# Mutating a nanobody against a Psychrosphaera DUF3019 domain-containing protein

Target, a DUF3019 domain-containing protein from Psychrosphaera: MQFTFNHAVNRLILGKLSLLLTIFTMSPANAANETLTITPDQCVALTQGQRCYVDATLTWTSPTVGNYCLYSSQQVKPLTCWQLKNSGQFSREFADDKNIIFTLKIENEAAEIATQQLKITWVHQKRGQPRMWWRIF

Starting nanobody (VHH), numbered sequentially along the chain: QVQLQESGGGLVQPGGSLRLSCAASGSISSTYFMGWYRQAPGKQREPVAISVSPTQSNYAEPVKGRFTISRDNAQNKVYLQMNSLKPEDTAVYYCWLLDSSLRLLSWGQGTQVTVSS

Folding the sequences together gives this model.
């Protein structure tokens, strides 16, 4: 029982360390603790190549108060900028037939400090082949 | 196997409205999608609408602004509110079920919608 107890204590410590290591290893190694998220992160179109519409919210955080701008791959100008902030949100209806890349930058700097995408997906239906319901009968 | 049952079709005048309903039997994963497609006489089936989430739906261009899809996950139902109906909307309407990879799993027997004077 002493060996089993010591093994159980070691397993608990290793288990906690494994959980911490798992959390650490599952945490994304993103640049500089800035975050950029989009909700939802997917737009589902009816067919490939169809323009897909979705109301989405981008949310960002930074450890540093500063001036930040949010960009999309759809346009050259920023979607919006924040002055003297360390977090922000931006909501809009987005529409495209291709994935939209979003980028957070410090104002007047070229470096991309966080990125995210809105993925355009579509229904996969075999052409001209609905399920043959009458073959069930 | 999930079975789908459509209802609410009928004959309506141009400019009228109909509400289609589709009930699913059995358990459906919350990651599955529901929607509608239609087939007019002599035409290929075309997708009409998909309900992706409580806040995301998409529509075919000919029906956008006139049709509204909604979903009741608690009852495993999807609805299609069809307003400002036109003769071109005459078709058999089918409810469909898609898996989380957007692949067609099942569809119903359909419900006839006829828009005519």
């Amino acid at each position: 029982m002493q060996f089993t107890f010591n093994h159980a204590v070691n397993r608990l410590i290793l288990g906690k360390l494994s959980l911490l290591l798992t959390i650490f290893t599952m945490s994304p190694a993103n640049a500089a603790n800035e975050t950029l998220t989009i909700t939802p992160d997917q737009c589902v179109a009816l067919t490939q190549g169809q323009r897909c519409y979705v109301d989405a919210t981008l949310t960002w955080t930074s450890p540093t108060v500063g001036n930040y701008c949010l960009y999309s791959s759809q346009q050259v100008k920023p979607l919006t900028c924040w002055q003297l902030k360390n977090s922000g949100q931006f909501s809009r209806e987005f529409a495209d037939d291709k994935n939209i890349i979003f980028t957070l930058k410090i104002e007047n700097e070229a470096a991309e400090i966080a990125t995210q995408q809105l993925k355009i997906t579509w229904v996969h239906q075999k052409r001209g082949q609905p399920r043959m319901w009458w073959r069930i009968f | 196997q999930v079975q789908l049952q459509e209802s609410g079709g009928g004959l309506v005048q141009p400019g009228g409205s109909l509400r289609l309903s589709c009930a699913a039997s059995g358990s459906i994963s919350s990651t599955y999608f529901m929607g509608w497609y239609r087939q007019a006489p002599g035409k290929q089936r075309e997708p009409v609408a998909i309900s992706v989430s409580p806040t995301q739906s998409n529509y075919a261009e000919p029906v956008k602004g006139r049709f509204t899809i909604s979903r009741d996950n608690a009852q495993n139902k999807v609805y299609l509110q069809m307003n400002s109906l036109k003769p071109e909307d005459t078709a058999v309407y089918y409810c469909w079920l898609l898996d989380s990879s957007l692949r067609l799993l099942s569809w119903g027997q359909g419900t006839q919608v006829t828009v005519s004077s």

All structures and outcomes here come from computed models of the complex, and none has been measured.

## CDR2 and the target's strands

Q56L scores far below the starting design, which is the first parent. The binder's Gln56, in CDR2, hydrogen bonds to the backbone of target Gln42 and Val44 while resting against target Cys43 and Val54. With leucine there, the complex has no reliable pose. Leucine is similar in size but cannot hydrogen bond through its side chain, so the amide is probably what anchors this part of the loop.

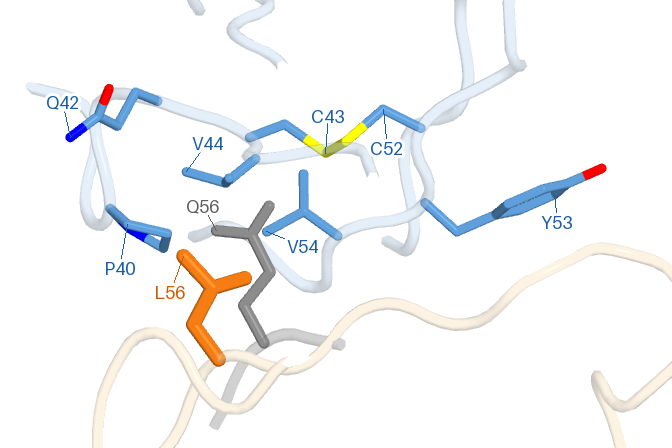
Q56L near target Gln42, Cys43, Val44 and Val54, with the old side chain in gray, the new one in orange and target residues in blue. Here and below, any dashes link polar atoms that lie close in one sampled model; the text goes by what most predictions agree on, which may be fewer bonds.

With N58L, predicted affinity decreases sharply. The binder's Asn58, also in CDR2, hydrogen bonds to the backbone of target Val44 and Tyr53, and the leucine variant cannot be placed with confidence. An amide can both donate and accept hydrogen bonds, which suits the exposed backbone of a strand. A hydrocarbon side chain would likely cover those groups without satisfying them.

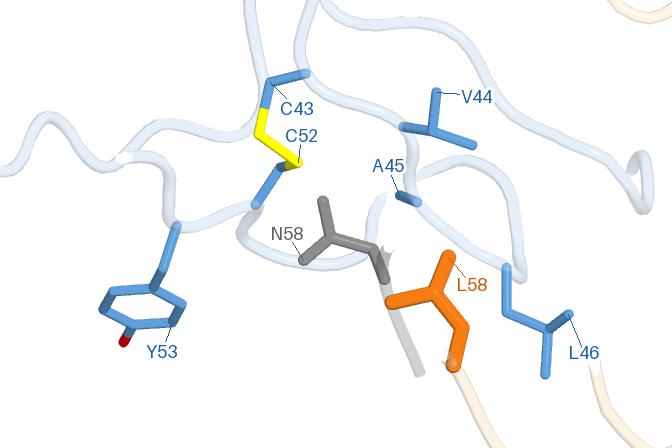
N58L with target Val44, Cys52 and Tyr53 nearby.

M34V/V52D/Y59F scores far above the parent and replaces it. Binder position 34, in CDR1, has no steady target contact before or after. In CDR2, Val52 lies against target Val44, whereas Asp52 has no lasting partner. The binder's Tyr59 makes a backbone hydrogen bond to target Gln50, while Phe59 only grazes target Leu46 and Gln50.

The pose also moves. Binder Phe33 now meets target Gln42 and Val44, and framework Pro47 reaches target His124. In CDR3, Leu98 leaves target Val123, and Leu102 loses both its packing on target Trp122 and its backbone hydrogen bond with target His124. The new seating may account for the gain, but no single mutation can be credited.

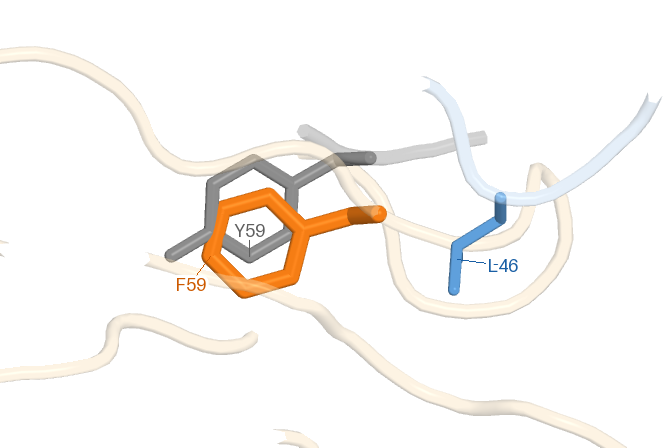
Y59F, one of the three mutations, beside target Leu46.

## CDR3 position 104 and CDR2 position 54

The modelled interface deteriorates badly with L104G. In this parent, Leu104 of CDR3 sits against Trp133 and Phe137 near the target's C-terminus, and the glycine variant has no dependable pose. Glycine removes the hydrophobic surface offered to those rings and makes the loop more flexible, and either effect could contribute.

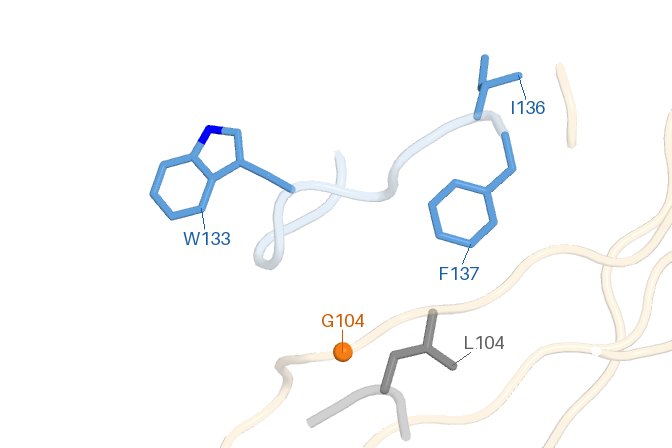
L104G alongside target Trp133, Ile136 and Phe137.

P54Q is expected to be a stronger binder and becomes the parent. Neither proline nor glutamine at this CDR2 position touches the target steadily, so direct contacts do not explain the result. Removing the proline ring may let the loop settle more comfortably around its contacting residues.

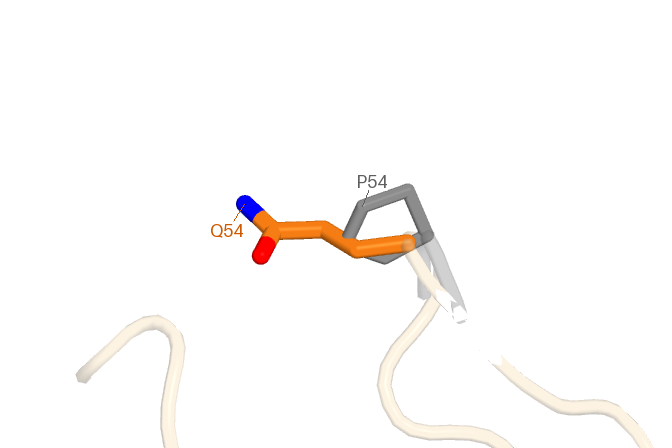
P54Q, with no target residue close enough to be drawn.

L104I scores about level with the parent, so leucine stays. Isoleucine packs against the same target residues, Trp133 and Phe137. Binder Phe33 loses touch with target Gln42, and binder Leu102 with target Thr121, at no evident net cost.

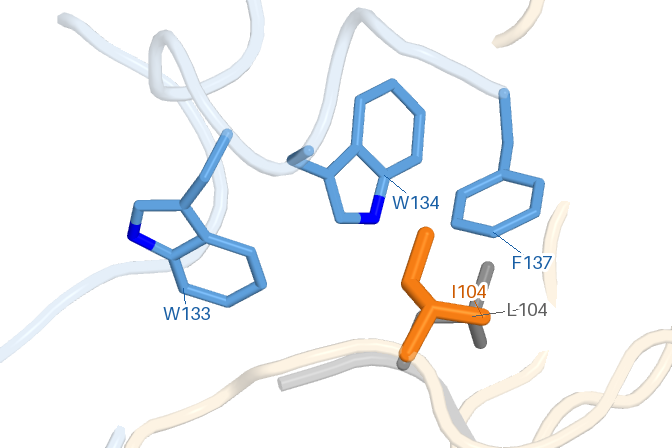
L104I next to target Trp133, Trp134 and Phe137.

Predicted affinity is also essentially unchanged with L104M, which is not kept. Methionine reaches target Trp133 and Phe137 just as leucine does. Together with the glycine and isoleucine variants, this suggests that the position needs a medium-sized hydrophobic side chain in this parent, with little preference for its shape.

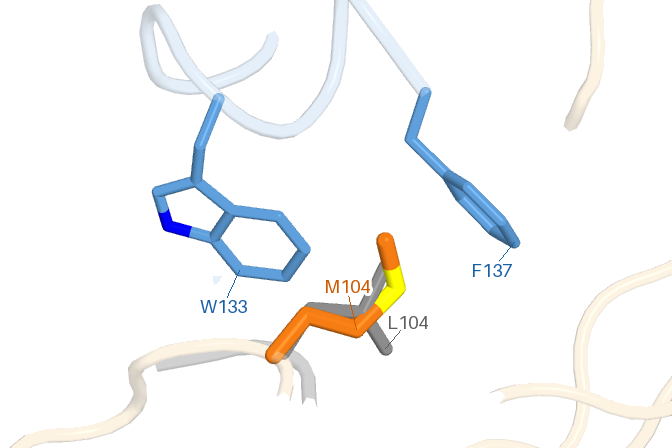
L104M next to target Trp133 and Phe137.

## CDR3 position 102 and CDR2 position 59

F59Q/L102D/L104Y is expected to be a much weaker binder than the parent. By this stage the binder's Phe59 shows the backbone hydrogen bond to target Gln50, and Gln59 keeps it. The contact losses center on CDR3. Leu102 packs against target Val44 and Thr121 and hydrogen bonds through its backbone to target Trp133, but neither Asp102 nor Tyr104 holds a steady contact.

The pose shifts, separating binder Phe33 from target Gln42, binder Tyr37 from target Trp134, and binder Pro47 from target His124. A carboxylate on a largely nonpolar patch is a plausible cause, though its effect cannot be separated from those of the other mutations.

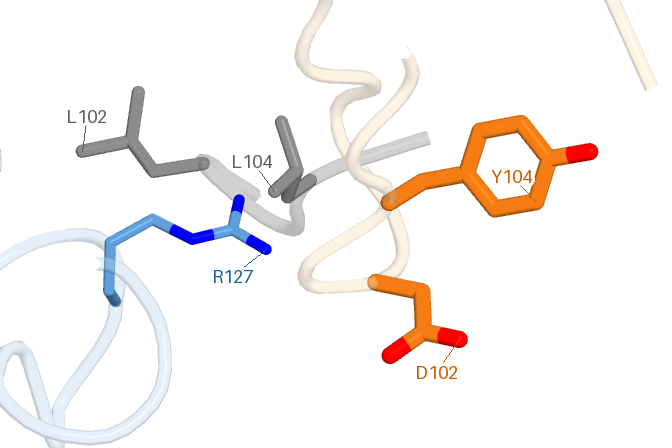
L102D and L104Y near target Arg127, with the old binder laid onto the new pose.

I50W/F59T/L102R scores far below the parent, and no trustworthy pose emerges. The binder's Ile50, in CDR2, normally fits against target Val44 and Leu46, where tryptophan may be too bulky. Arg102 brings a charge to a site that held leucine, and Thr59 could alter the backbone that meets target Gln50. Any of the three might be responsible.

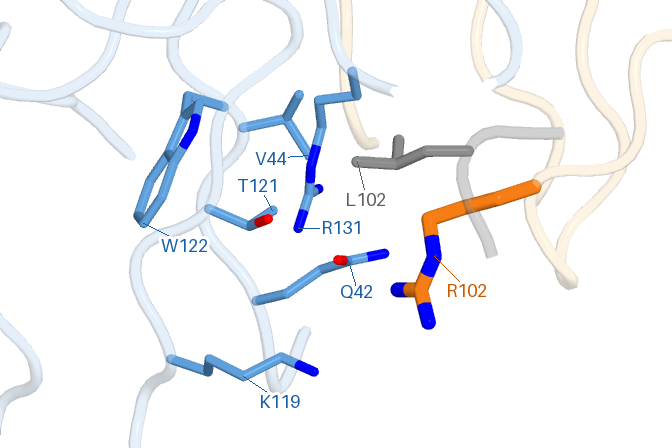
L102R laid onto the parent's pose, with target Val44, Lys119, Thr121 and Arg131 among its neighbors.

With L102F alone, predicted affinity decreases. Phenylalanine retains the packing on target Val44 and Thr121 and adds target Gln42, but the binder's backbone hydrogen bond to target Trp133 disappears. Binder Tyr37 and Pro47 pick up target Phe137 and Trp134, respectively, while binder Phe33 and Ser100 lose their packing and backbone hydrogen bond with target Gln42. The larger ring seems to displace its neighbors, and the added packing does not compensate.

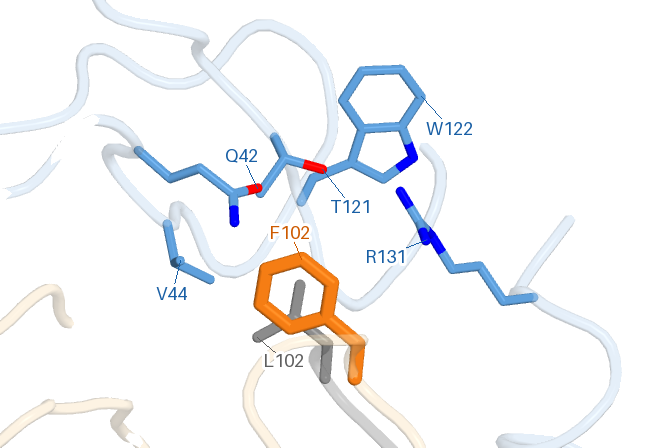
L102F among target Gln42, Val44, Thr121 and Trp122.

F59Y leaves the modelled interface about as good as before, and the parent keeps phenylalanine. Both residues hydrogen bond to target Gln50 through the binder's backbone, so the hydroxyl appears to matter little. This hints that the earlier triple mutant owed its gain to M34V, V52D or both, although the background now differs by P54Q.

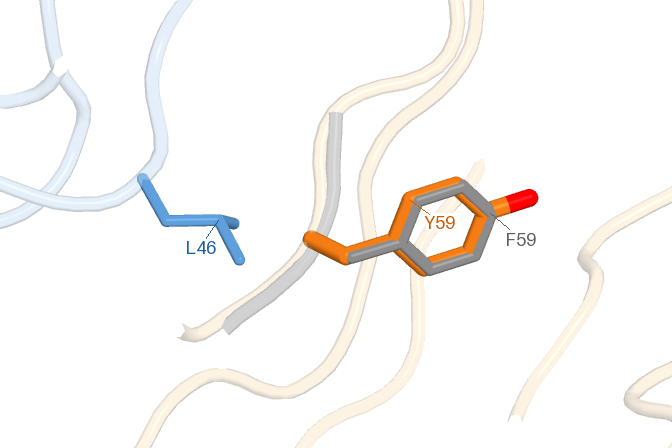
F59Y beside target Leu46.

## CDR2 positions 50 and 55 and CDR3 position 98

For I50Y/T55Y/L98W, the modelled interface deteriorates severely, leaving no credible pose. In the parent, binder Ile50 lies against target Val44 and Leu46. Binder Thr55 touches target Pro40 and pairs backbone to backbone with target Asp55, and binder Leu98 rests on target Trp133. Three large aromatic side chains at once could crowd the interface, but this variant cannot show which is at fault.

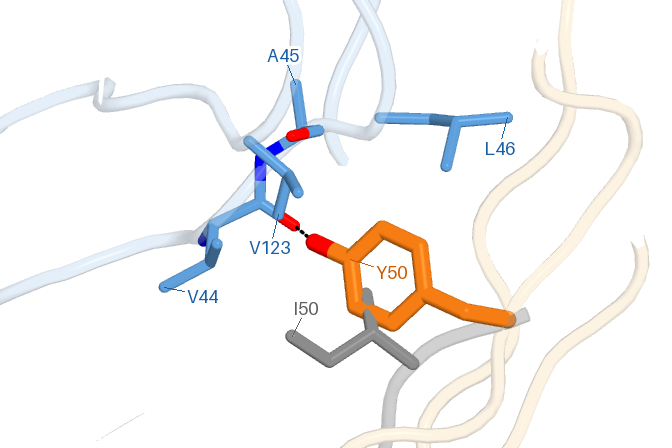
I50Y, one of the three mutations, near target Val44, Ala45, Leu46 and Val123.

L98W on its own scores above the parent and is carried forward. This CDR3 residue changes partners, from target Trp133 with leucine to target Val123 with tryptophan. Binder Leu102 also gains Val123, and framework Gln44 comes against target Arg127. In exchange, Leu102 gives up target Thr121 and its backbone hydrogen bond to target Trp133, and binder Leu104 leaves Trp133 too.

The broad indole ring plausibly helps gather a hydrophobic cluster around target Val123. The result also points to I50Y, T55Y or the combination of mutations as the problem in the previous variant.

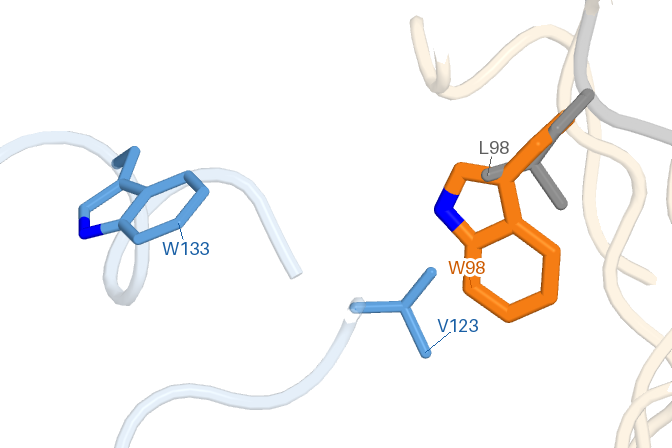
L98W with target Val123 and Trp133.

## The loops around target Pro40, Gln42 and Val44

Predicted affinity decreases steeply with T55N. The binder's Thr55 provides packing on target Pro40 and the backbone pairing with target Asp55, and asparagine maintains neither. Binder Gln56 turns to target Asp55, packing on it and bonding to its backbone, and abandons target Gln42 and Cys43. Binder Gln44 also loses target Arg127. Threonine is beta-branched and favors an extended backbone, so it may hold CDR2 in register with the target's strand.

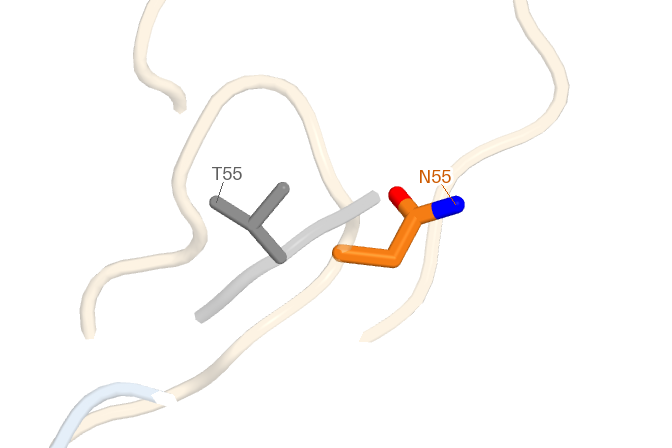
T55N with the old binder laid onto the new pose and no target residue close enough to be drawn.

Q56R is expected to bind much more weakly than the parent. Arginine keeps none of the glutamine's contacts with target Gln42, Cys43, Val44 and Val54, and the binder moves. Binder Arg45 finds target Trp134, and binder Trp96 finds target Gln125 and Trp133, but binder Tyr37 and Gln44 lose target His124 and Arg127, respectively. Since leucine also fares poorly here, the site probably needs a neutral amide of the right reach. Arginine is longer, and its side chain only donates hydrogen bonds.

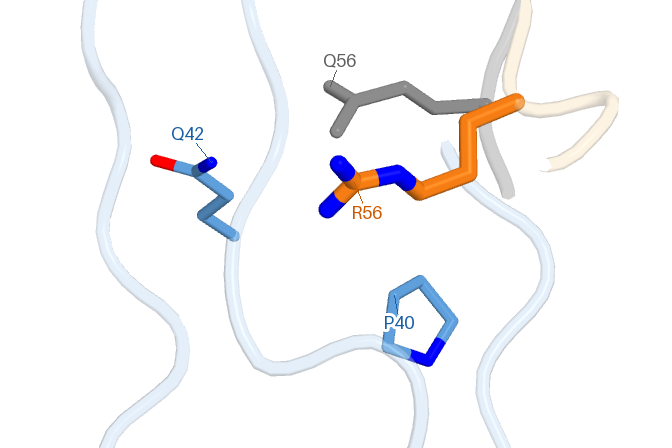
Q56R near target Pro40 and Gln42, with the old binder laid onto the new pose.

F33G scores far below the parent. The binder's Phe33, in CDR1, covers part of target Val44, and without it the binder's placement becomes uncertain. Glycine would leave a gap beside a residue that binder Ile50 and Leu102 also touch, and it may loosen the binder's own structure.

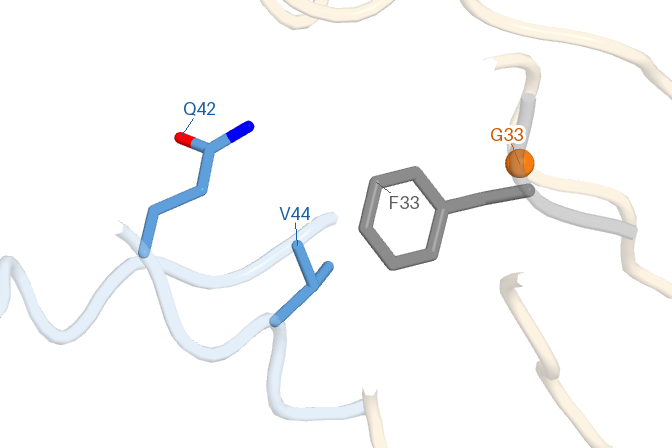
F33G next to target Gln42 and Val44.

With S100F, the modelled interface deteriorates greatly. Ser100 in CDR3 hydrogen bonds to target Gln42 through the binder's backbone, and the phenylalanine variant yields no convincing pose. Although that bond does not involve the serine side chain, a bulky ring could block the close approach or disturb the loop's shape.

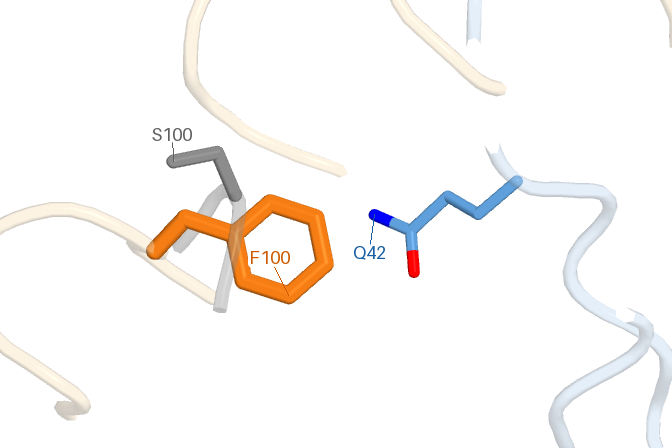
S100F laid onto the parent's pose beside target Gln42.

## What the target wants from a binder

The best design overall carries M34V/V52D/P54Q/Y59F/L98W. It scores far above the starting nanobody, and its interface is predicted with confidence.

Final sequence: QVQLQESGGGLVQPGGSLRLSCAASGSISSTYFVGWYRQAPGKQREPVAISDSQTQSNFAEPVKGRFTISRDNAQNKVYLQMNSLKPEDTAVYYCWLWDSSLRLLSWGQGTQVTVSS

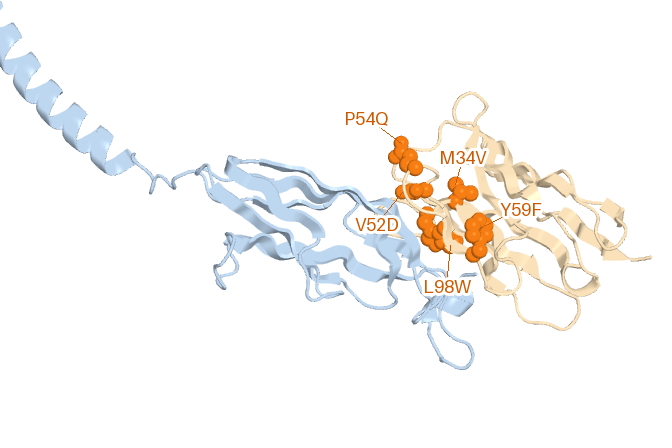
The final complex, with the target in pale blue, the binder in pale orange and the side chains that differ from the start as orange spheres.

The predictions favor a CDR2 that satisfies the backbone of the target's strands. That means glutamine at binder position 56 for target Gln42 and Val44, asparagine at 58 for target Val44 and Tyr53, and threonine at 55 to pair with target Asp55. Binder position 59 reaches target Gln50 through its backbone and accepts phenylalanine or tyrosine.

They also favor well-fitted hydrophobic cover for target Val44, Leu46 and Val123, supplied by binder Phe33, Pro47, Ile50, Trp98 and Leu102. Ser100 keeps CDR3 close to target Gln42. Framework Tyr37 and Gln44 hydrogen bond to target His124 and Arg127, although neither binder residue is mutated in any variant. Binder position 104 tolerates leucine, isoleucine or methionine in an earlier parent, but is not among the final contacts. Val34, Asp52 and Gln54 make no steady contact either, so any benefit from them is probably indirect.

The models argue against replacing the binder's amides at 56 and 58, or putting asparagine at 55, glycine at 33 or 104, or phenylalanine at 100 or 102. Large aromatics at 50 and 55 and charges at 102 are also suspect, but that evidence comes only from combined mutations.